# Side-chain choices in a minibinder against a PC4 domain protein

The target was a transcriptional coactivator p15 (PC4) C-terminal domain-containing protein from Alphaproteobacteria.

Target sequence: MSDEKNRPVQTFRDGNLKVAIWENTREDKTAYSVQFRRSYRDPDGQPREADTYYAGDLLRLSRLATQSYDRIGELRRADQSKMKPGRTSGHDQDRDR

Starting minibinder, 89 residues: SEEEAKENLKELKNLSKKQKKAFEEVFAAGEKGDNKKVKKIVEKMTDKKLVKVFAMNARILAIFFSYSKKLHKGFKDAADILEKKLKKM

Predicted structure:
């Protein structure tokens, strides 16, 4: 199992909403994954994360998700330009089927 | 694509107050997996461009939350409903 956990390749924030884009490279393939974090403090002041959202969060969340897609597209194009001279590329991402 | 992503960001920033409220209602229902409510709201929509924007964003959120079964299913189902509506328009 290959894991590159030191830091994400990109983070986007909008208030208490954060998105991290992670790069995972396995056997000559680069895959990108996205992690969303919503931070809040419980009544005792302790930091917590949640996966439910208020209606007001959803527009910001949609913008963050859109930014992430745009950024991943850029990163994939850069990867293809940088490291694939003469290699036959199917342009397939790591897809689960 | 990049062009679609940038256009989507522009569209989201430019939503009117009424359109923003509609977005929040549809996507809050989608988050909860309340497909009946999503269908009710979407059936009343008459602005094809807005339906297209909502469909794109629901699909994006479904993919974005692929690691959360609850959110993935909710937004995926909402995207399916919006896309079906779009095809009929």

The site centered on a helical stretch of the target from Ala55 to Ile72, together with strand residues Val34 to Phe36 and a loop carrying Tyr53. The binder met this surface with helices 1, 2 and 4. All structures and binding effects described here were computed, and none was tested at the bench. Each design made one substitution in the current lead, meaning the best design up to that point.

## The central helix and its flanks

The first substitution, F65L, replaced a phenylalanine on binder helix 4 that rested against target Phe36 and Leu61. With it, the modeled complex seemed more loosely bound than the starting one. No reliable binding pose emerged, so the idea that leucine was too small to replace the ring remained an inference.

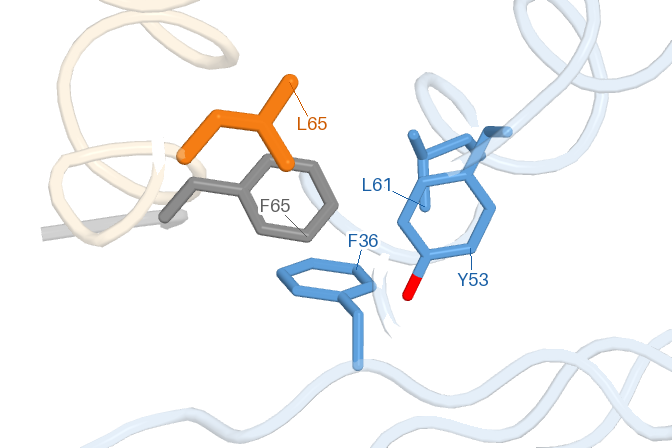
F65L beside target Phe36, Tyr53 and Leu61, with the old side chain gray, the new one orange and target residues blue. Each close-up shows one of several predicted models, with close polar atoms joined by dashes; only those that persist from model to model count as bonds in the text.

On binder helix 1, L9W enlarged a leucine that lay against target Arg63, Thr66 and Gln67. Compared with the current lead, this design showed a predicted loss of affinity. Its placement on the target was also uncertain, but the bulky indole may have been hard to accommodate against the target helix.

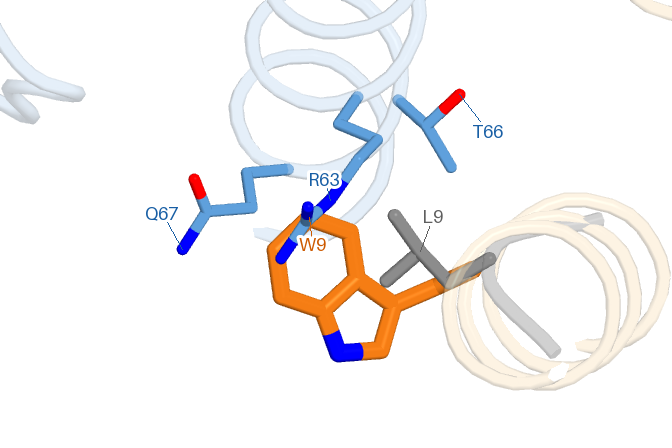
L9W with target Arg63, Thr66 and Gln67.

A28L lengthened a residue on binder helix 2 that only grazed target Ala55 and Leu58. The binding prediction was essentially no change. Leucine settled against both residues, and binder Glu2 gained a hydrogen bond to the backbone of target Glu74, while binder Asn8 lost one to target Thr66. These shifts may have offset one another, and alanine was retained.

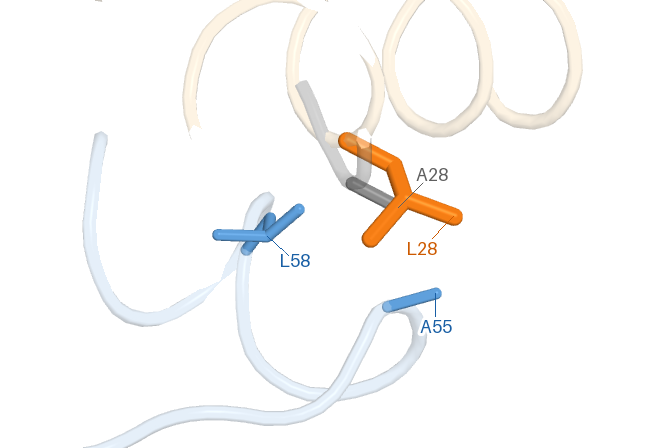
A28L with target Ala55 and Leu58.

Farther along helix 2, E31M replaced a glutamate that made only glancing contact with target Tyr53 and Leu58. With this substitution, the modeled complex seemed far more tightly bound, and the design became the current lead. Methionine nestled against both residues, although binder Asn57 lost its hydrogen bond to target Ser62. A flexible, nonpolar chain probably suited this aromatic and aliphatic patch much better than a carboxylate, which is costly to remove from water.

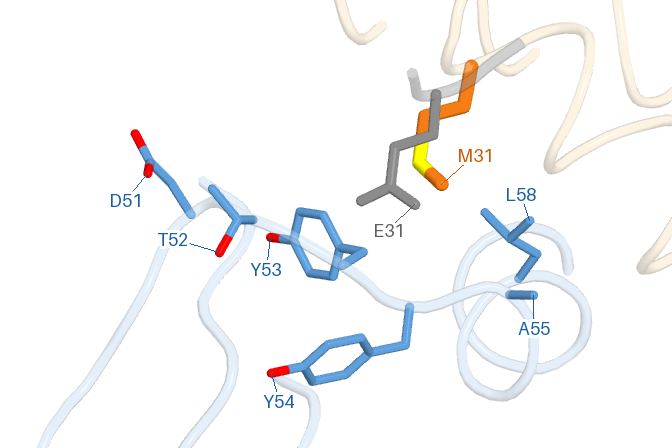
E31M amid target Asp51 through Ala55 and Leu58.

## The outer face and the amino terminus

E43D shortened a glutamate on binder helix 3 that had no lasting contact with the target. Relative to the current lead, predicted affinity was about the same. Aspartate also stayed clear of the target, and keeping the same charge away from the interface presumably altered little.

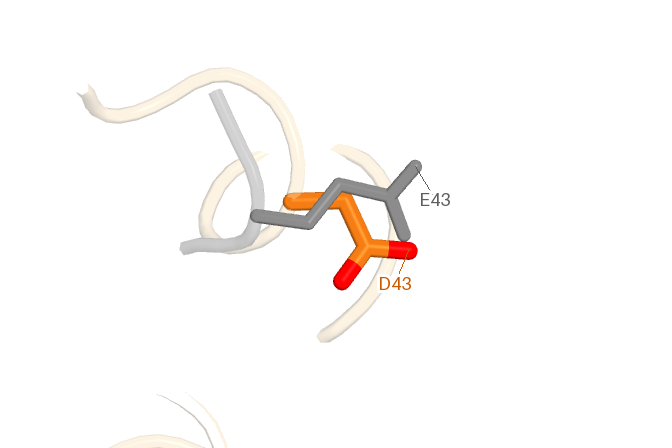
E43D, with no target residue near enough to draw.

S1W put tryptophan at the binder's amino terminus, where serine had brushed target Tyr69. The computed verdict on binding was a loss. The indole did lie against that tyrosine, so the contacts did not explain the result. An added contact was no guarantee of a better design.

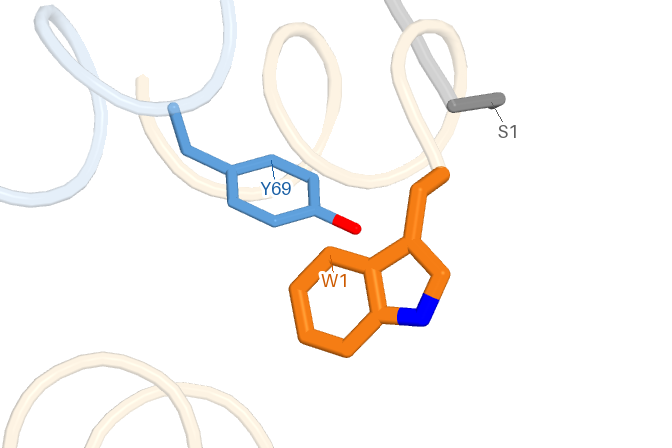
S1W next to target Tyr69.

## The surfaces around target Leu58 and Asp70

F27M exchanged a ring on binder helix 2 that leaned on target Leu58. With methionine there, the modeled complex seemed about as tightly bound, and the lead was unchanged. Methionine kept the contact, suggesting that it did not require an aromatic ring. Elsewhere, binder Lys6 reached target Asp70 and binder Asn57 hydrogen-bonded to target Thr66, while binder Leu12 and Phe23 lost touch with target Ser62 and Leu58, respectively.

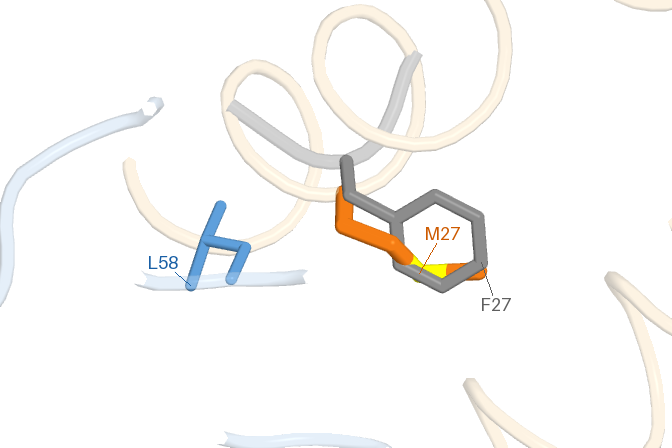
F27M next to target Leu58.

A5N introduced an amide on binder helix 1, where alanine sat against target Asp70. This design showed no appreciable change in predicted affinity from the current lead. Asparagine touched target Tyr69 as well as Asp70 but gained no hydrogen bond, which may explain why the wider contact brought no benefit.

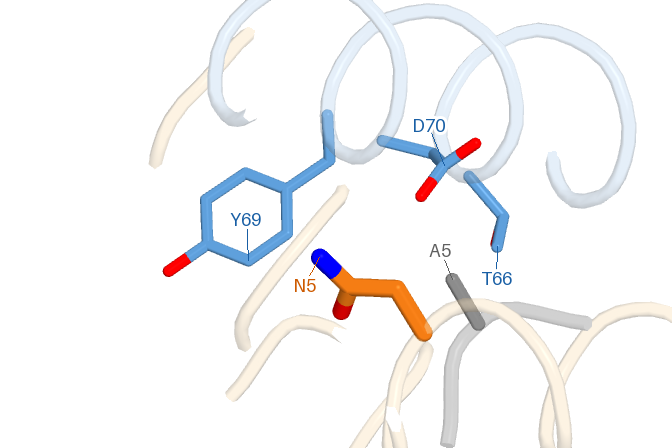
A5N with target Thr66, Tyr69 and Asp70.

M31R replaced the binder methionine that covered target Tyr53 and Leu58. The binding prediction was a large loss. Arginine stayed against the tyrosine and hydrogen-bonded to its backbone, but gave up the leucine, and binder Glu24 lost contact with target Ala55. Since glutamate and arginine both fared far worse than methionine, nonpolar coverage of this patch appeared to matter more than either charge or an extra hydrogen bond.

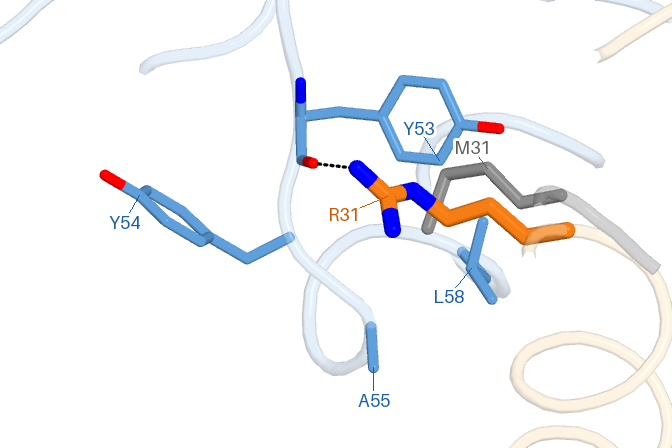
M31R with target Tyr53, Tyr54, Ala55 and Leu58.

At the start of binder helix 1, E2S removed a glutamate that lay against target Arg77 and formed a salt bridge with it. With serine, the modeled complex seemed more tightly bound, and E2S joined E31M in the current lead. Serine hydrogen-bonded to target Asp70 instead. Exposed salt bridges often contribute little, and removing a negative charge near target Asp70 and Glu74 may have eased repulsion.

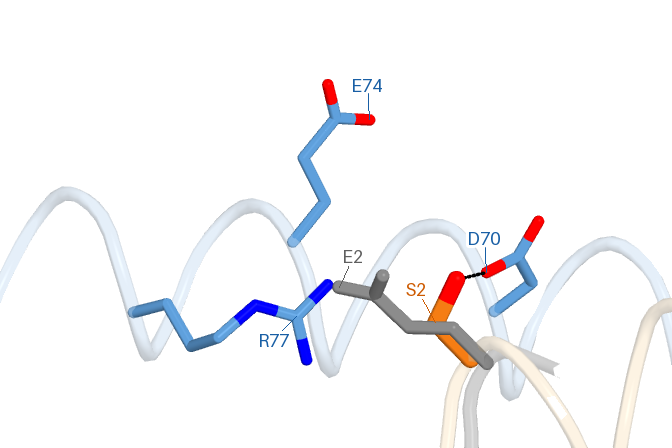
E2S with target Asp70, Glu74 and Arg77.

## Where the target's strand meets its helix

F65Y added a hydroxyl to binder Phe65, which in this lead contacted target Phe36, Tyr53 and Leu61. Compared with the current lead, the design showed a predicted drop in affinity. Tyrosine only skimmed those residues, although binder Ile60 picked up contact with target Thr66. The hydroxyl probably fitted poorly in this largely nonpolar pocket and kept the ring from seating.

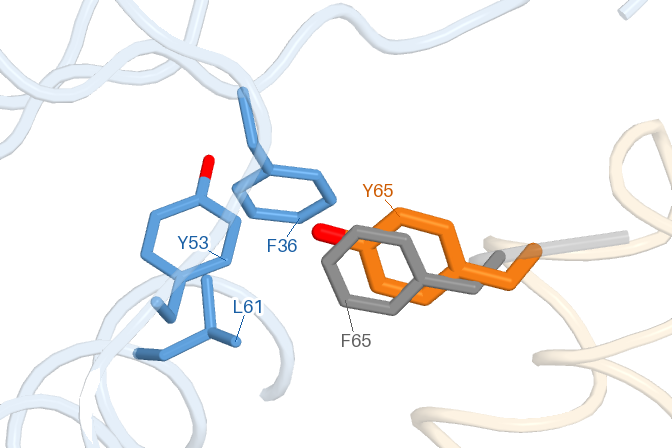
F65Y with target Phe36, Tyr53 and Leu61.

Also on binder helix 4, I60F replaced an isoleucine that sat over target Ala65. The computed effect on binding was a loss. Phenylalanine left the alanine and met target Tyr69 instead. The compact, branched isoleucine seemed a better match for that part of the helix than a larger ring.

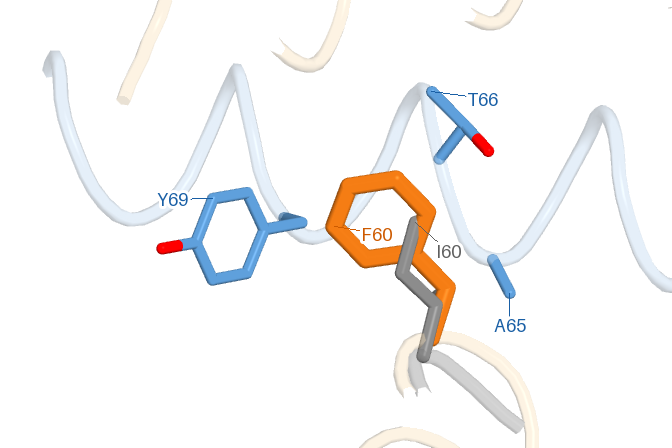
I60F with target Ala65, Thr66 and Tyr69.

One turn along, F64M replaced a binder ring that contacted Val34 and Phe36 on the target's strand and Ala65, Ser68, Tyr69 and Ile72 on its helix. With methionine, the modeled complex seemed far more tightly bound, and this design became the current lead. Methionine kept all those partners except Ile72. Binder Leu61, Ile63 and Tyr67 also gained contacts with target Ser62, Tyr69 and Phe36, respectively. A slimmer, more flexible side chain probably filled the same pocket while letting its neighbors settle against the target.

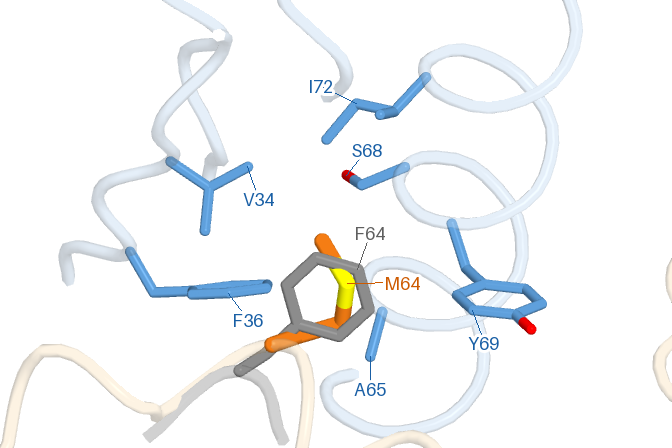
F64M among target Val34, Phe36, Ala65, Ser68, Tyr69 and Ile72.

## Along the helix face and the strand edge

L9P placed proline in binder helix 1, where leucine still touched target Arg63, Thr66 and Gln67. Predicted affinity was about level with that of the current lead, which kept its leucine. Proline made no persistent target contact, and the surrounding interactions rearranged. Binder Lys10 met target Thr66 and formed a salt bridge with Asp70, while binder Leu12 moved from target Ser62 to Leu59. Binder Ala5 lost contact with target Asp70, and binder Asn8 lost its hydrogen bond to target Thr66. Proline usually disturbs helices, but the new contacts may have compensated, making the loss of leucine easier to absorb than the bulk of tryptophan.

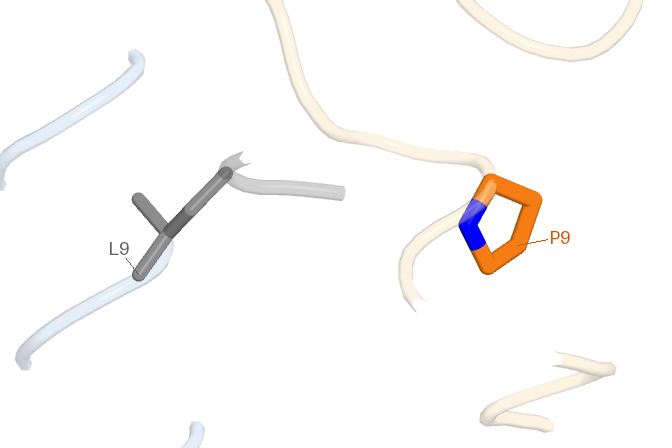
L9P, with the old binder laid onto the new pose and no target residue near enough to draw.

In the binder loop after helix 4, Y67H replaced a tyrosine that lay along target Val34, Gln35 and Phe36 and hydrogen-bonded to the Phe36 backbone. The binding prediction was essentially no change. Histidine held no steady contact with the target, so the tyrosine's interactions apparently contributed less than their extent suggested.

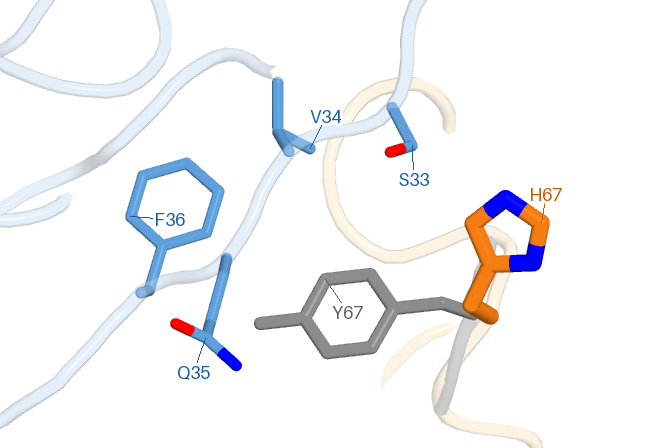
Y67H beside target Ser33, Val34, Gln35 and Phe36.

F65L was then made in the lead carrying Met64, where binder Phe65 rested against target Phe36, Tyr53 and Leu61. With leucine, the modeled complex seemed far more loosely bound. Again there was no dependable pose from which to read contacts. Taken with the tyrosine result, this suggested that the pocket favored both the size and the nonpolar character of a plain phenyl ring.

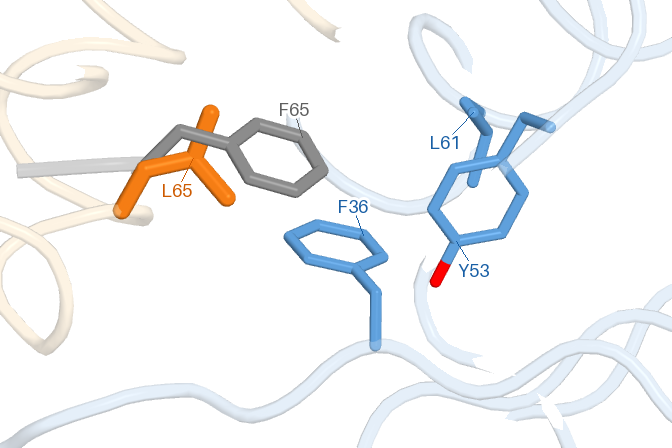
F65L with target Phe36, Tyr53 and Leu61.

K20Q removed the charge from a lysine on binder helix 2 that lay across target Leu59. Against the current lead, the design showed about the same predicted affinity. Glutamine preserved the contact, which probably relied on the methylene groups that both side chains offer.

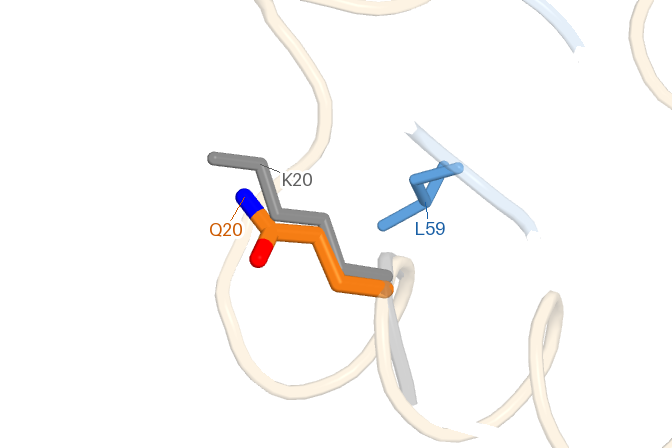
K20Q next to target Leu59.

Y67S put a small polar residue in place of binder Tyr67, which spanned target Val34 to Phe36 and hydrogen-bonded to that strand's backbone. The computed effect on binding was little or no change. Serine only brushed target Val34, while binder Leu71 gained contact with target Tyr53 and binder Leu61 lost contact with target Ser62. As with histidine, the result suggested that this tyrosine was dispensable.

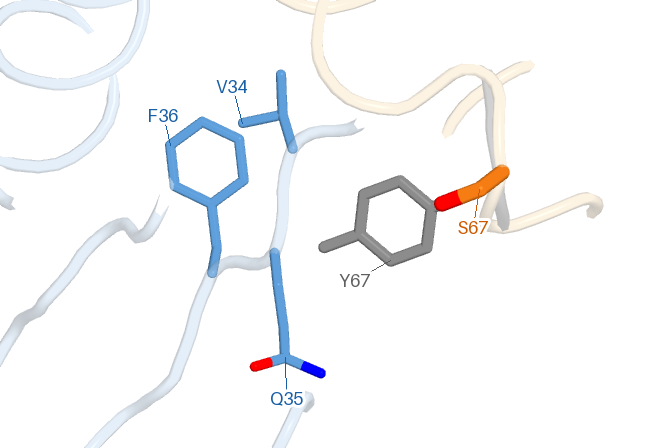
Y67S beside target Val34, Gln35 and Phe36.

## The interface as a whole

The best design carried E2S, E31M and F64M, and its predicted binding was far better than that of the starting minibinder.

Final sequence: SSEEAKENLKELKNLSKKQKKAFEEVFAAGMKGDNKKVKKIVEKMTDKKLVKVFAMNARILAIMFSYSKKLHKGFKDAADILEKKLKKM

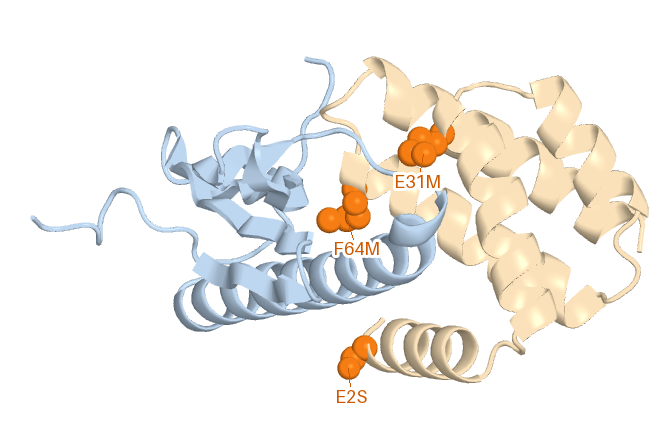
The final complex, with the target pale blue, the binder pale orange and side chains that differ from the start as orange spheres.

The predictions favored well-fitted nonpolar side chains at binder positions 31, 60, 64 and 65. Methionine was preferred at 31, over target Tyr53 and Leu58, and at 64, between the target's strand and helix. Position 65 favored phenylalanine against target Phe36, Tyr53 and Leu61, and position 60 favored isoleucine against target Ala65. At binder position 2, near the target's acidic Asp70 and Glu74, a small neutral serine was preferred to glutamate.

Binder positions 5, 20, 27, 28, 43 and 67 tolerated the alternatives tried without benefiting from them. The choices to avoid, according to the models, were a charged residue at 31, leucine or tyrosine at 65, phenylalanine at 60 or 64, and tryptophan at 1 or 9. Overall, the predictions rewarded matching the shape of the target's nonpolar patches more than adding bulk or polar contacts.